# Nanobody design against RKP

The target is the E3 ubiquitin-protein ligase RKP from Arabidopsis thaliana.

Target sequence: KLHGDLDVSVSQREGISVVHHGVGPPIVGLEEFSICGDIRIVKPPLVLESLALFSSARANACIWKGKWMYEVALETSGIQQLGWATLACPFTDQKGVGDADDSYAFDGRRVSKWNKEAEPYGQSWVAGDVIGCCIDLNCDEIYFYRNGVSLGAAFTGIRKLGPGFGYYPAISLSQGERCELNFGAYPF

Starting nanobody, numbered sequentially rather than by an antibody scheme: QVQLQESGGGLVQAGGSLRLSCTTSGFTFSHYAFSWFRQAPGEEREFVGAISWSGGETDYADSVKGRFTISRDNAKNTFYLQMNSLKTEDTAVYYCAADRGLEYYHSDEYDYWGQGTQVTVSS

Predicted complex (target, then binder):
């Protein structure tokens, strides 16, 4: 068990209640030390742009129990891999969220979900869309929303973690892709 | 380090067949779309064909449709160009290319390129 439960409430959207059990600061942000690639960060709001061919980042908080949601407002509509990863998930200049079995991603440019391999999932996205990224560790599910509309469960029976470990919000961006992250600092 | 390496080129008589391979390393093969291009001396590089990241879609230049087939083998990190009914005008250096996008580009705006392999079709 990690140090204490993270007591973070996220605004309900369409009846969804997100309750966190994890470790992190009271206001969740990006873990800048562990960025792979090259990401330009503008605050406020939290806007990311990949300057490298492929870049990846995690939030600075995770959960190991309960439900959590964050949103990604797309400023561009190319290849991005949005989802959840463990701390140990390797990010390289070629591998990002969803490329290893301890990470899970949705990519609306390729209309696929990723956990080592791709499967068809979701809908194509356009700039201006807001993607909800949800994890439910009570039911071991990951699911996504597009502009408030459920895309259905993407992953079920997600990998359970060993001691001292949890799932982080995590994203990967192809070159020139830009998005704004909302980890709950303002209403969904 | 990303690498693409073509192999299987050589000399072949018109009407014959040849299979090119592009072996890749340094990236997650299943995330990439792949294309073949070719360039004859004194000419611009020309699109030959492409296969999507999923393998579900292929596209070919009109000059090769029905004669050339692209395939991929994710287990071997390799994709192929099967060339049948070869003609002298197919003589060129053939390049493999990889791009993370979904769409095939007839232009040469791909992320990564191989070094090329010579195909010579004699009459």
């Amino acid at each position: 068990k990690l140090h204490g439960d993270l007591d973070v409430s996220v605004s309900q959207r369409e009846g969804i209640s997100v309750v966190h059990h994890g470790v992190g600061p009271p206001i969740v942000g990006l873990e800048e030390f562990s960025i792979c690639g090259d990401i330009r960060i503008v605050k406020p709001p939290l806007v990311l742009e990949s300057l490298a061919l492929f870049s990846s980042a995690r939030a600075n908080a995770c959960i190991w129990k309960g439900k959590w949601m964050y949103e990604v407002a797309l400023e561009t509509s190319g290849i991005q891999q949005l989802g959840w990863a463990t701390l140990a998930c390797p990010f390289t200049d070629q591998k990002g969220v969803g490329d290893a079995d301890d990470s899970y991603a949705f990519d609306g440019r390729r209309v696929s979900k990723w956990n080592k391999e791709a499967e068809p999932y979701g809908q194509s996205w356009v700039a201006g869309d807001v993607i909800g990224c949800c994890i439910d560790l009570n039911c071991d599910e990951i699911y996504f929303y597009r502009n408030g509309v459920s895309l259905g469960a993407a992953f079920t029976g997600i990998r359970k973690l060993g001691p001292g470990f949890g799932y982080y919000p995590a994203i990967s961006l192809s070159q020139g892709e830009r998005c704004e992250l909302n980890f709950g600092a303002y209403p969904f | 380090q990303v690498q693409l390496q073509e192999s299987g080129g050589g000399l072949v008589q018109a009407g014959g067949s040849l299979r090119l391979s592009c072996t890749t390393s340094g990236f997650t093969f299943s995330h990439y779309a792949f294309s073949w291009f070719r360039q004859a001396p004194g000419e611009e590089r020309e699109f030959v064909g492409a296969i999507s990241w999923s393998g579900g879609e292929t596209d070919y230049a009109d000059s090769v449709k029905g004669r050339f087939t692209i395939s991929r083998d994710n287990a071997k990190n390799t994709f192929y160009l099967q060339m049948n009914s070869l003609k002298t005008e197919d003589t060129a250096v053939y390049y493999c290319a990889a791009d993370r996008g979904l769409e095939y580009y007839h232009s040469d705006e791909y992320d990564y390129w191989g070094q090329g392999t010579q195909v010579t079709v004699s009459s």

All structures here are computed models, and all effects on binding are predicted from them rather than measured.

## CDR1 and CDR2

The first design combines H31D in the binder's CDR1 with E57S in its CDR2, and fares as poorly in the prediction as the starting sequence. The mutations add a negative charge to one loop and remove one from the other. Neither nanobody can be placed reliably on RKP, so there are no contacts to compare, and the starting sequence remains the baseline.

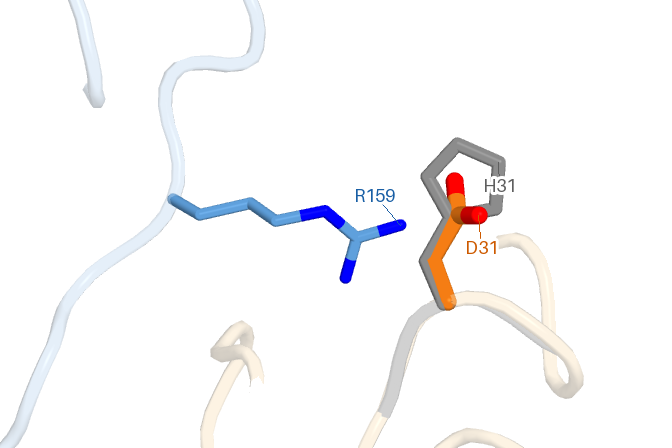
H31D near target Arg159, with the old binder laid onto the new pose, the old side chain in gray, the new one in orange and the target in blue. These views use one predicted model apiece and draw its polar contacts as dashes; the text counts only contacts that most of the models share.

With H31N and E57Y, predicted binding stays just as poor. A neutral amide at position 31 and a broad aromatic ring at 57 still leave the binder's position uncertain, and neither is kept.

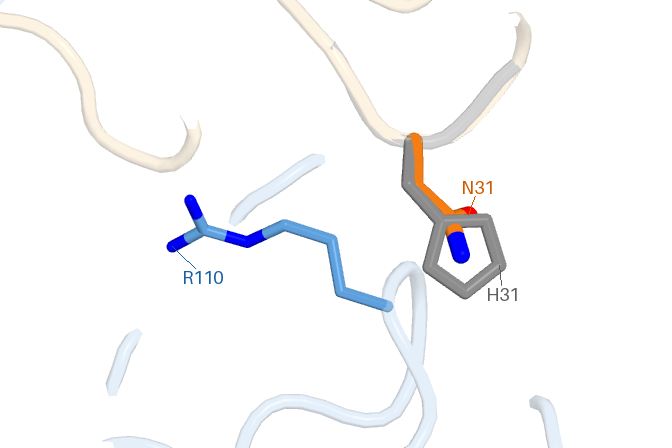
H31N near target Arg110, with the old binder laid onto the new pose.

Combining H31N, W53Y and E57S also leaves the prediction level with the baseline. This design adds a smaller, more polar aromatic residue in CDR2, but no dependable binding mode emerges.

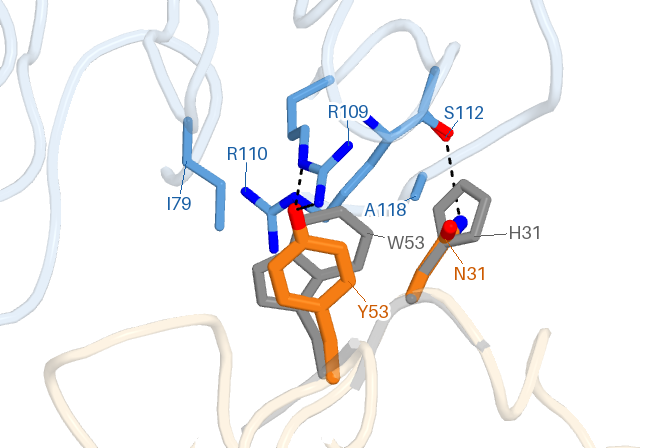
W53Y and H31N with target Ile79, Arg109, Arg110, Ser112 and Ala118, the old binder overlaid on the new pose.

H31L alone makes no predicted difference. A hydrophobic leucine does no more to settle the binder than the designs with aspartate or asparagine here, so His31 stays.

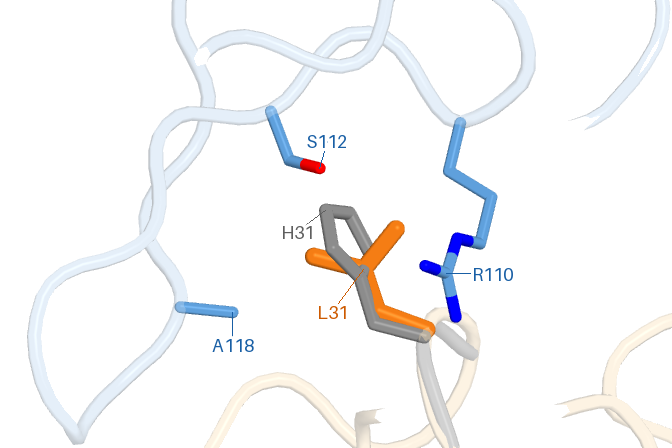
H31L with target Arg110, Ser112 and Ala118, the old binder overlaid on the new pose.

The design with T28E, H31N and E57Y comes out no better than the baseline. Adding an acidic CDR1 residue to a pair already tried leaves the complex ill-defined, and the mutations are dropped.

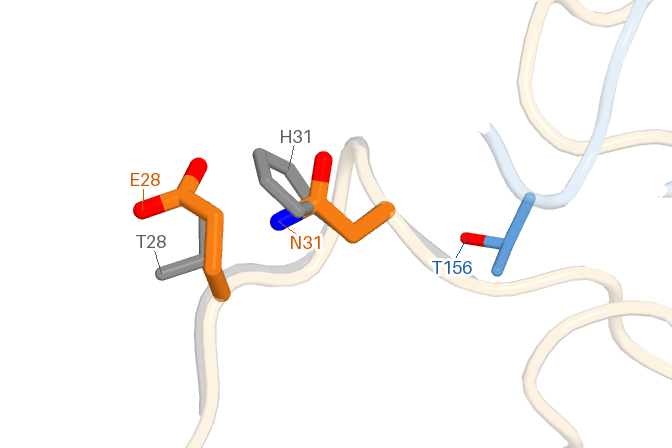
H31N and T28E near target Thr156, with the old binder laid onto the new pose.

S30K is predicted to improve binding greatly. The binder now takes up a well-defined position, with Lys30 lying against target Trp114, donating a hydrogen bond to the backbone of target Lys116 and forming a salt bridge with target Glu117. Lysine probably suits this spot because its long hydrocarbon stem can cover the indole while its amino group reaches polar partners too distant for serine. This design becomes the baseline.

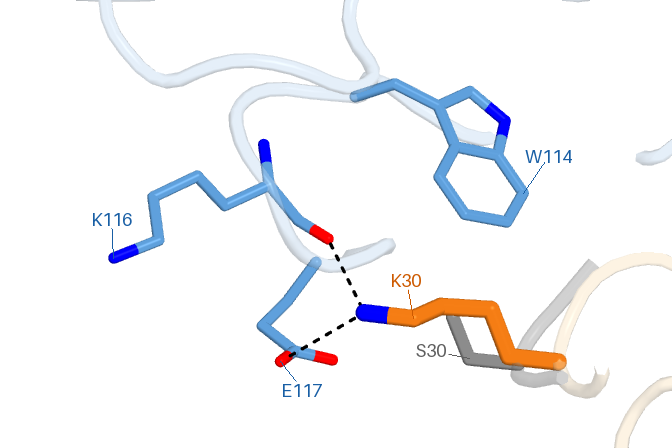
S30K with target Trp114, Lys116 and Glu117.

Pairing K30S with S54Y puts the design far behind in the prediction. The lysine's contacts with target Trp114, Lys116 and Glu117 are gone, and the placement is uncertain again. Binder Ser54 has no lasting target contact to lose. A bulky tyrosine there could do harm of its own, but the reversion is the likelier cause, since every design with Ser30 is poorly placed. Lys30 stays.

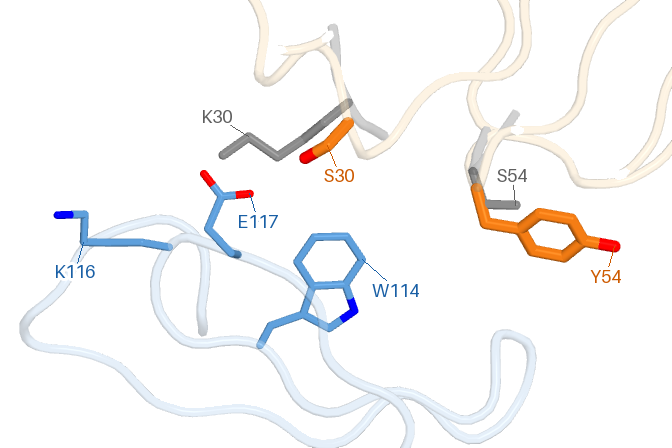
K30S and S54Y with target Trp114, Lys116 and Glu117.

## The target's Gln94–Asp99 loop and the surrounding CDRs

The predicted effect of T28E, F34M and D59Y together is about neutral. Binder Glu28 keeps the hydrogen bond from its backbone to target Gln94 and extends its packing to target Lys95, but lacks the bond that Thr28 makes to the Gln94 backbone. Positions 34 and 59 make no consistent target contact before or after.

Elsewhere, binder Phe27 replaces Tyr32 in packing against target Gln94, and binder Glu103 loses its salt bridge to target Arg109. Gains and losses may cancel, and the baseline is unchanged.

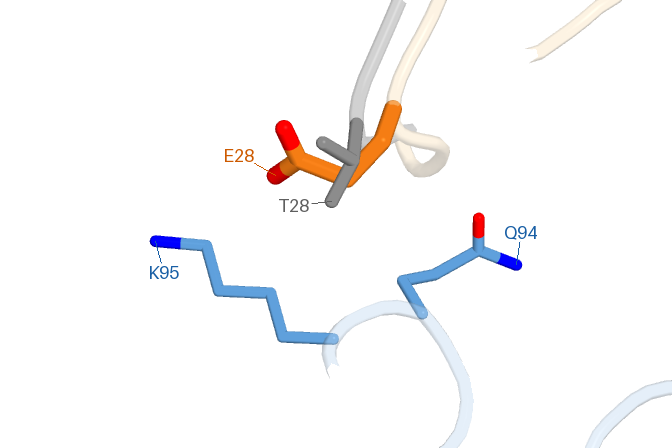
T28E with target Gln94 and Lys95.

Y105T, in CDR3, leaves predicted binding about where it is. Neither tyrosine nor threonine engages the target steadily, which may be why the ring is dispensable. Binder Arg100 no longer sits close to the like-charged target Arg110, but this brings no evident benefit and the mutation is not adopted.

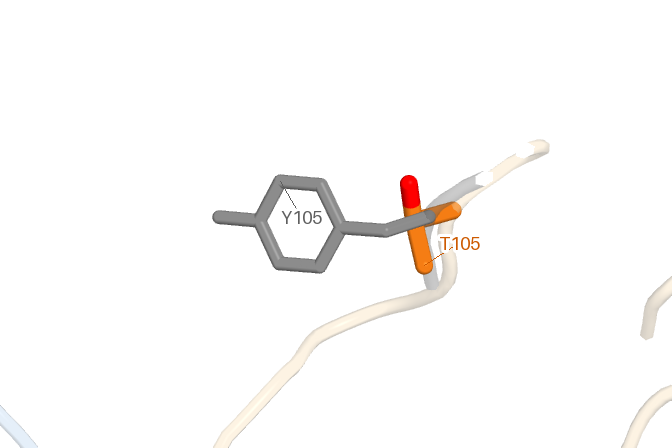
Y105T, with no target residue near enough to draw.

With T28D and S107P, the modelled interface improves. Binder Asp28 retains the backbone hydrogen bond and packing with target Gln94, and adds both packing and a salt bridge with target Lys95. The shorter acid may present its carboxylate better than Glu28, which forms no such bridge. Position 107 has no steady target contact, though proline could stiffen CDR3, so neither mutation can take sole credit.

There are apparent costs: Asp28 lies near the negative target Asp99, while binder Lys30 comes close to the positive target Lys95 and loses its salt bridge with target Glu117. That bridge therefore seems not to be essential to the lysine's role. Both mutations enter the baseline.

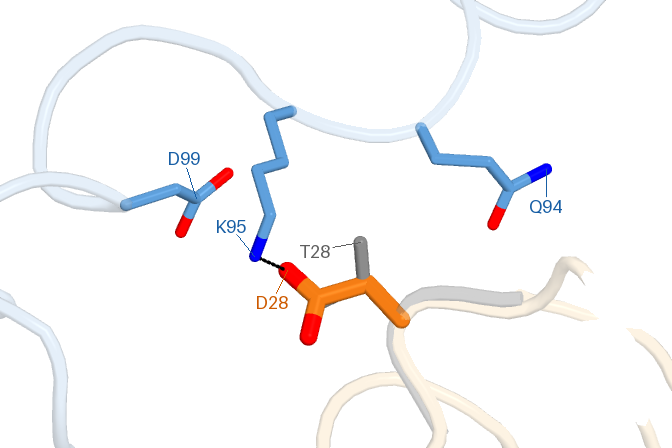
T28D with target Gln94, Lys95 and Asp99.

The combination of D28Y, D99E and P107S is predicted to impair binding. Binder Tyr28 spreads over target Gln94, Lys95 and Asp99 and hydrogen-bonds to the Asp99 backbone, but cannot form the salt bridge with Lys95. The binder's own residues 99 and 107 make no stable target contact in either form.

Salt bridges appear from binder Lys30 to target Glu117 and from binder Arg100 to target Asp99, yet they do not make up the difference. Losing Asp28 or Pro107 could explain the result, as could an indirect effect of D99E. The baseline stands.

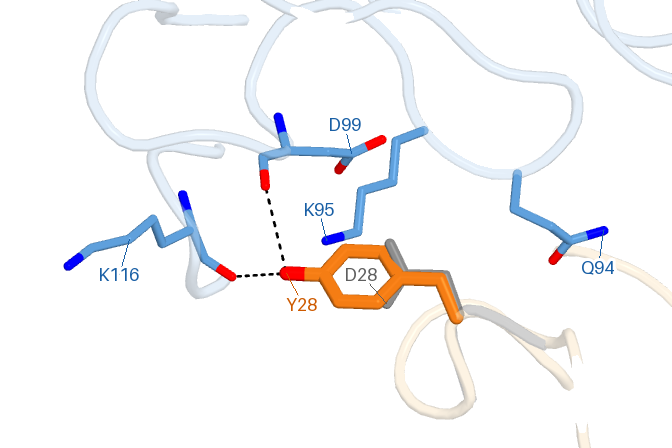
D28Y with target Gln94, Lys95, Asp99 and Lys116.

## The surface around target Phe54, Arg110 and Trp114

When G26L, H31W, W53Y and R100F are made together, the modelled interface deteriorates sharply. In the baseline, binder Gly26 only grazes target Gln94, but the other residues are closely involved. Binder His31 hydrogen-bonds to target Asp99 and Arg110 and rests against Asp99 and Trp114. Binder Trp53 covers target Arg110, Trp114 and Ala118, while binder Arg100 lies on target Phe54 and bonds to the backbone of target Gln94.

The mutant has no reliable placement. Tryptophan may be too large for the polar niche of His31, and phenylalanine cannot supply arginine's side-chain hydrogen bonds, but the individual effects cannot be separated. None of the mutations is kept.

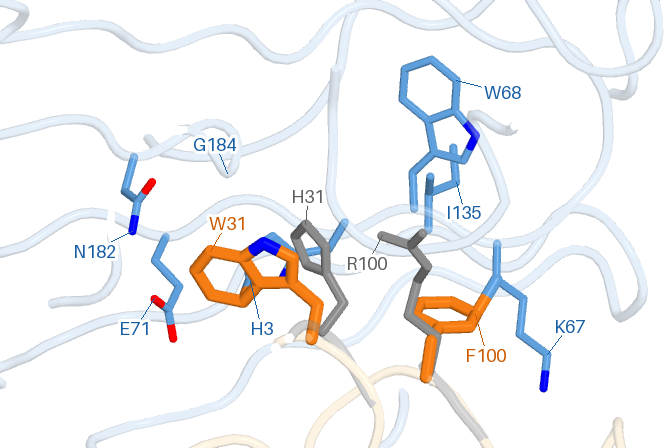
H31W and R100F with target residues including Lys67, Trp68, Glu71 and Ile135, the old binder overlaid on the new pose.

For D28T, Y32H, W53V and R100Y, the predicted effect is strongly negative. The binding mode again becomes uncertain. Threonine removes the charge that pairs with target Lys95, and histidine replaces a tyrosine that both touches and hydrogen-bonds to target Gln94. Valine is probably too small to cover the surface under binder Trp53, and tyrosine lacks the charge and flexibility of binder Arg100. This design and the previous one both alter positions 53 and 100, which suggests that they matter without isolating either. The baseline is retained.

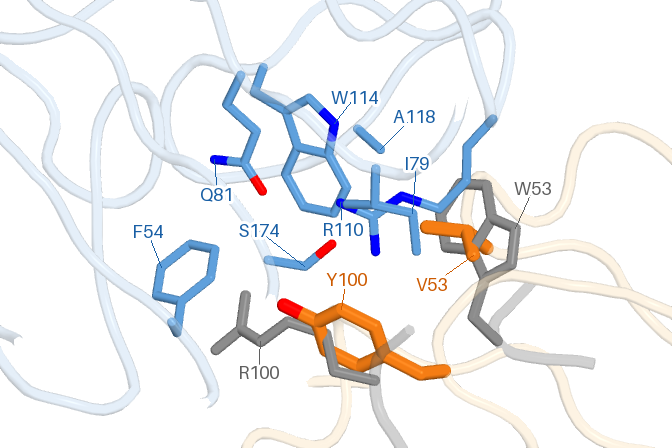
R100Y and W53V with target residues including Phe54, Gln81, Arg110, Trp114 and Ala118.

## CDR3 beside target Ile79 and Arg109

The design carrying E103R, Y105T, H106S and D108S comes out ahead in the prediction. It gives up the salt bridge between binder Glu103 and target Arg109, and none of the new side chains holds a steady target contact. The gains appear nearby: binder Arg100 forms a salt bridge with target Asp99, and binder Leu102 reaches target Ile79.

A change in the shape or charge of CDR3 may let these neighbours sit better. Y105T alone is neutral in an earlier baseline, but the source of the gain is not isolated. All four mutations are carried forward.

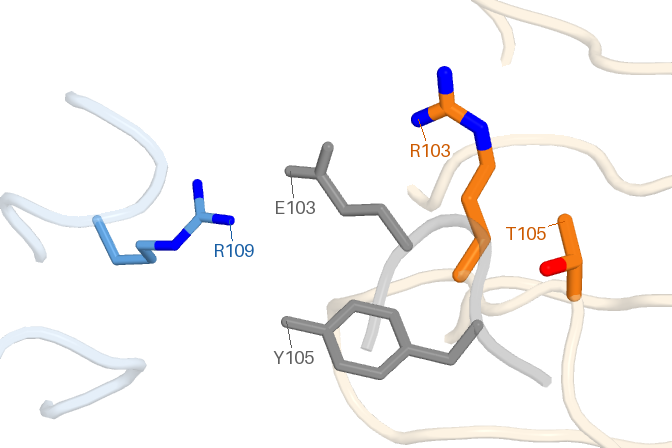
E103R and Y105T with target Arg109.

L102I with R103Y has little predicted effect. Binder Leu102 touches target Ile79 and Arg109, whereas isoleucine, which branches nearer the backbone, touches only Arg109. Position 103 has no regular partner as either arginine or tyrosine. The Ile79 contact thus appears to count for little by itself, and the baseline keeps Leu102 and Arg103.

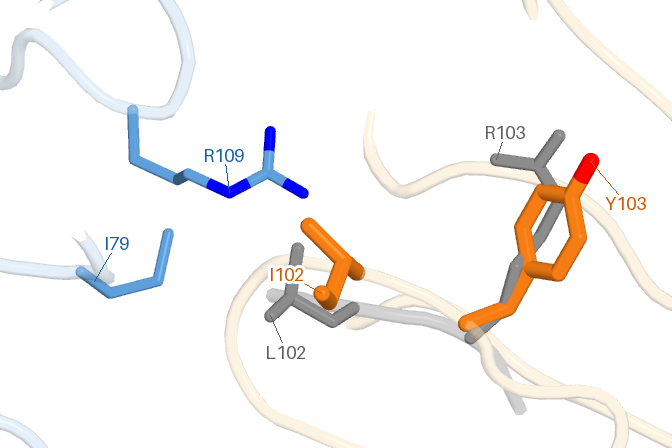
L102I and R103Y with target Ile79 and Arg109.

R103Y, S108D and E109R together come out roughly level with the baseline in the prediction. None of these binder positions contacts the target consistently before or after, and the loop's net charge is unchanged, which may explain the tolerance. The mutations are set aside.

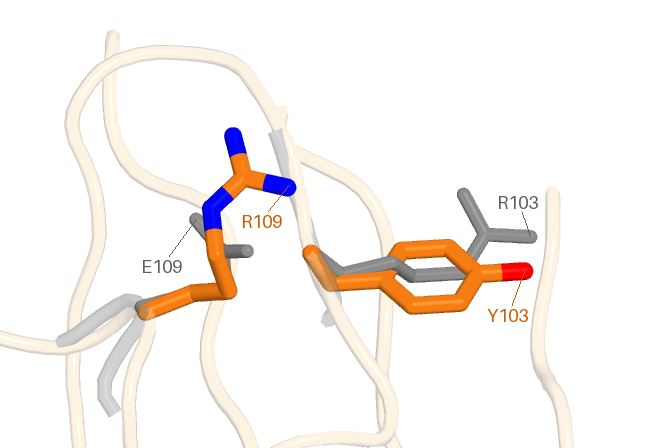
R103Y and E109R, with no target residue near enough to draw.

R103K is predicted to improve binding. It preserves the positive charge while exchanging a flat guanidinium group for a compact amino group. Neither side chain has a steady partner on the target, so the contacts do not explain the gain. Lys103 joins the baseline.

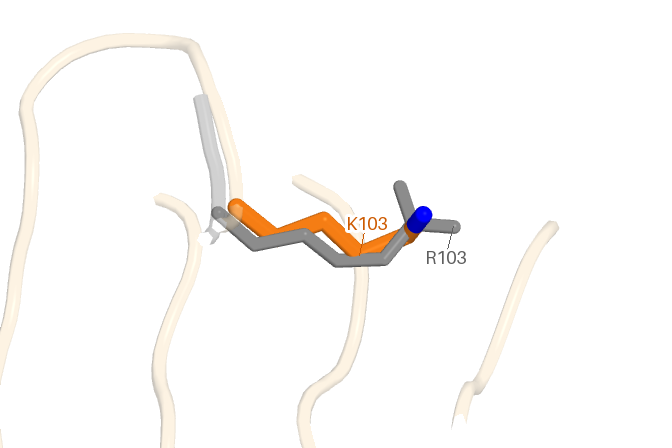
R103K, with no target residue near enough to draw.

## The whole interface

The R103K design is the best overall, far ahead of the start in the prediction and with a confidently modelled interface. Relative to the starting nanobody, it carries T28D, S30K, E103K, Y105T, H106S, S107P and D108S.

Final sequence: QVQLQESGGGLVQAGGSLRLSCTTSGFDFKHYAFSWFRQAPGEEREFVGAISWSGGETDYADSVKGRFTISRDNAKNTFYLQMNSLKTEDTAVYYCAADRGLKYTSPSEYDYWGQGTQVTVSS

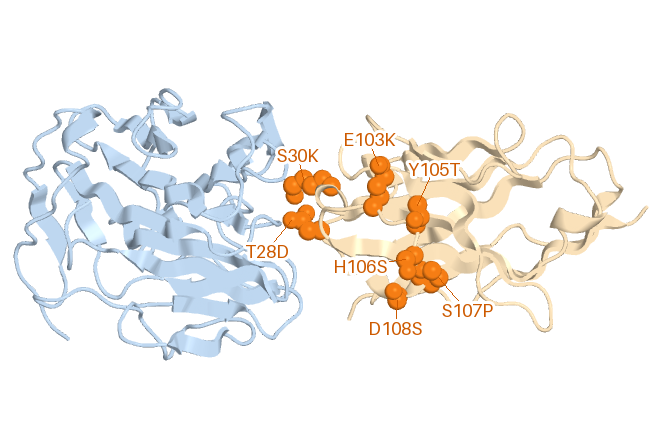
The final complex, with RKP in pale blue, the nanobody in pale orange and the side chains that differ from the start as orange spheres.

The predictions most clearly favor a lysine at binder position 30, long enough to lie along target Trp114 and Glu117 and reach the Lys116 backbone. Around it, the favored CDR1 has a short acid at 28 for target Lys95, a compact hydrogen-bonding histidine at 31 for target Asp99 and Arg110, and a tyrosine at 32 for target Gln94. In CDR2, the broad ring of Trp53 covers target Arg110, Trp114 and Ala118.

In CDR3, the favored design has an arginine at 100 that lies on target Phe54 and makes polar bonds to target Gln81, Asp99 and the Gln94 backbone. An aliphatic residue at 102 meets target Arg109, and binder Asp111 and Tyr112, which are never varied, rest on target Leu53. Positions 103 and 105–109 accept a range of side chains and seem to act indirectly, with lysine preferred to arginine at 103.

The predictions argue against serine at 30, and against replacing several of the contact residues at 28, 31, 32, 53 and 100 at once. The preferences at those five positions rest on modelled contacts and combined mutations, so each is less certain than the preference for Lys30.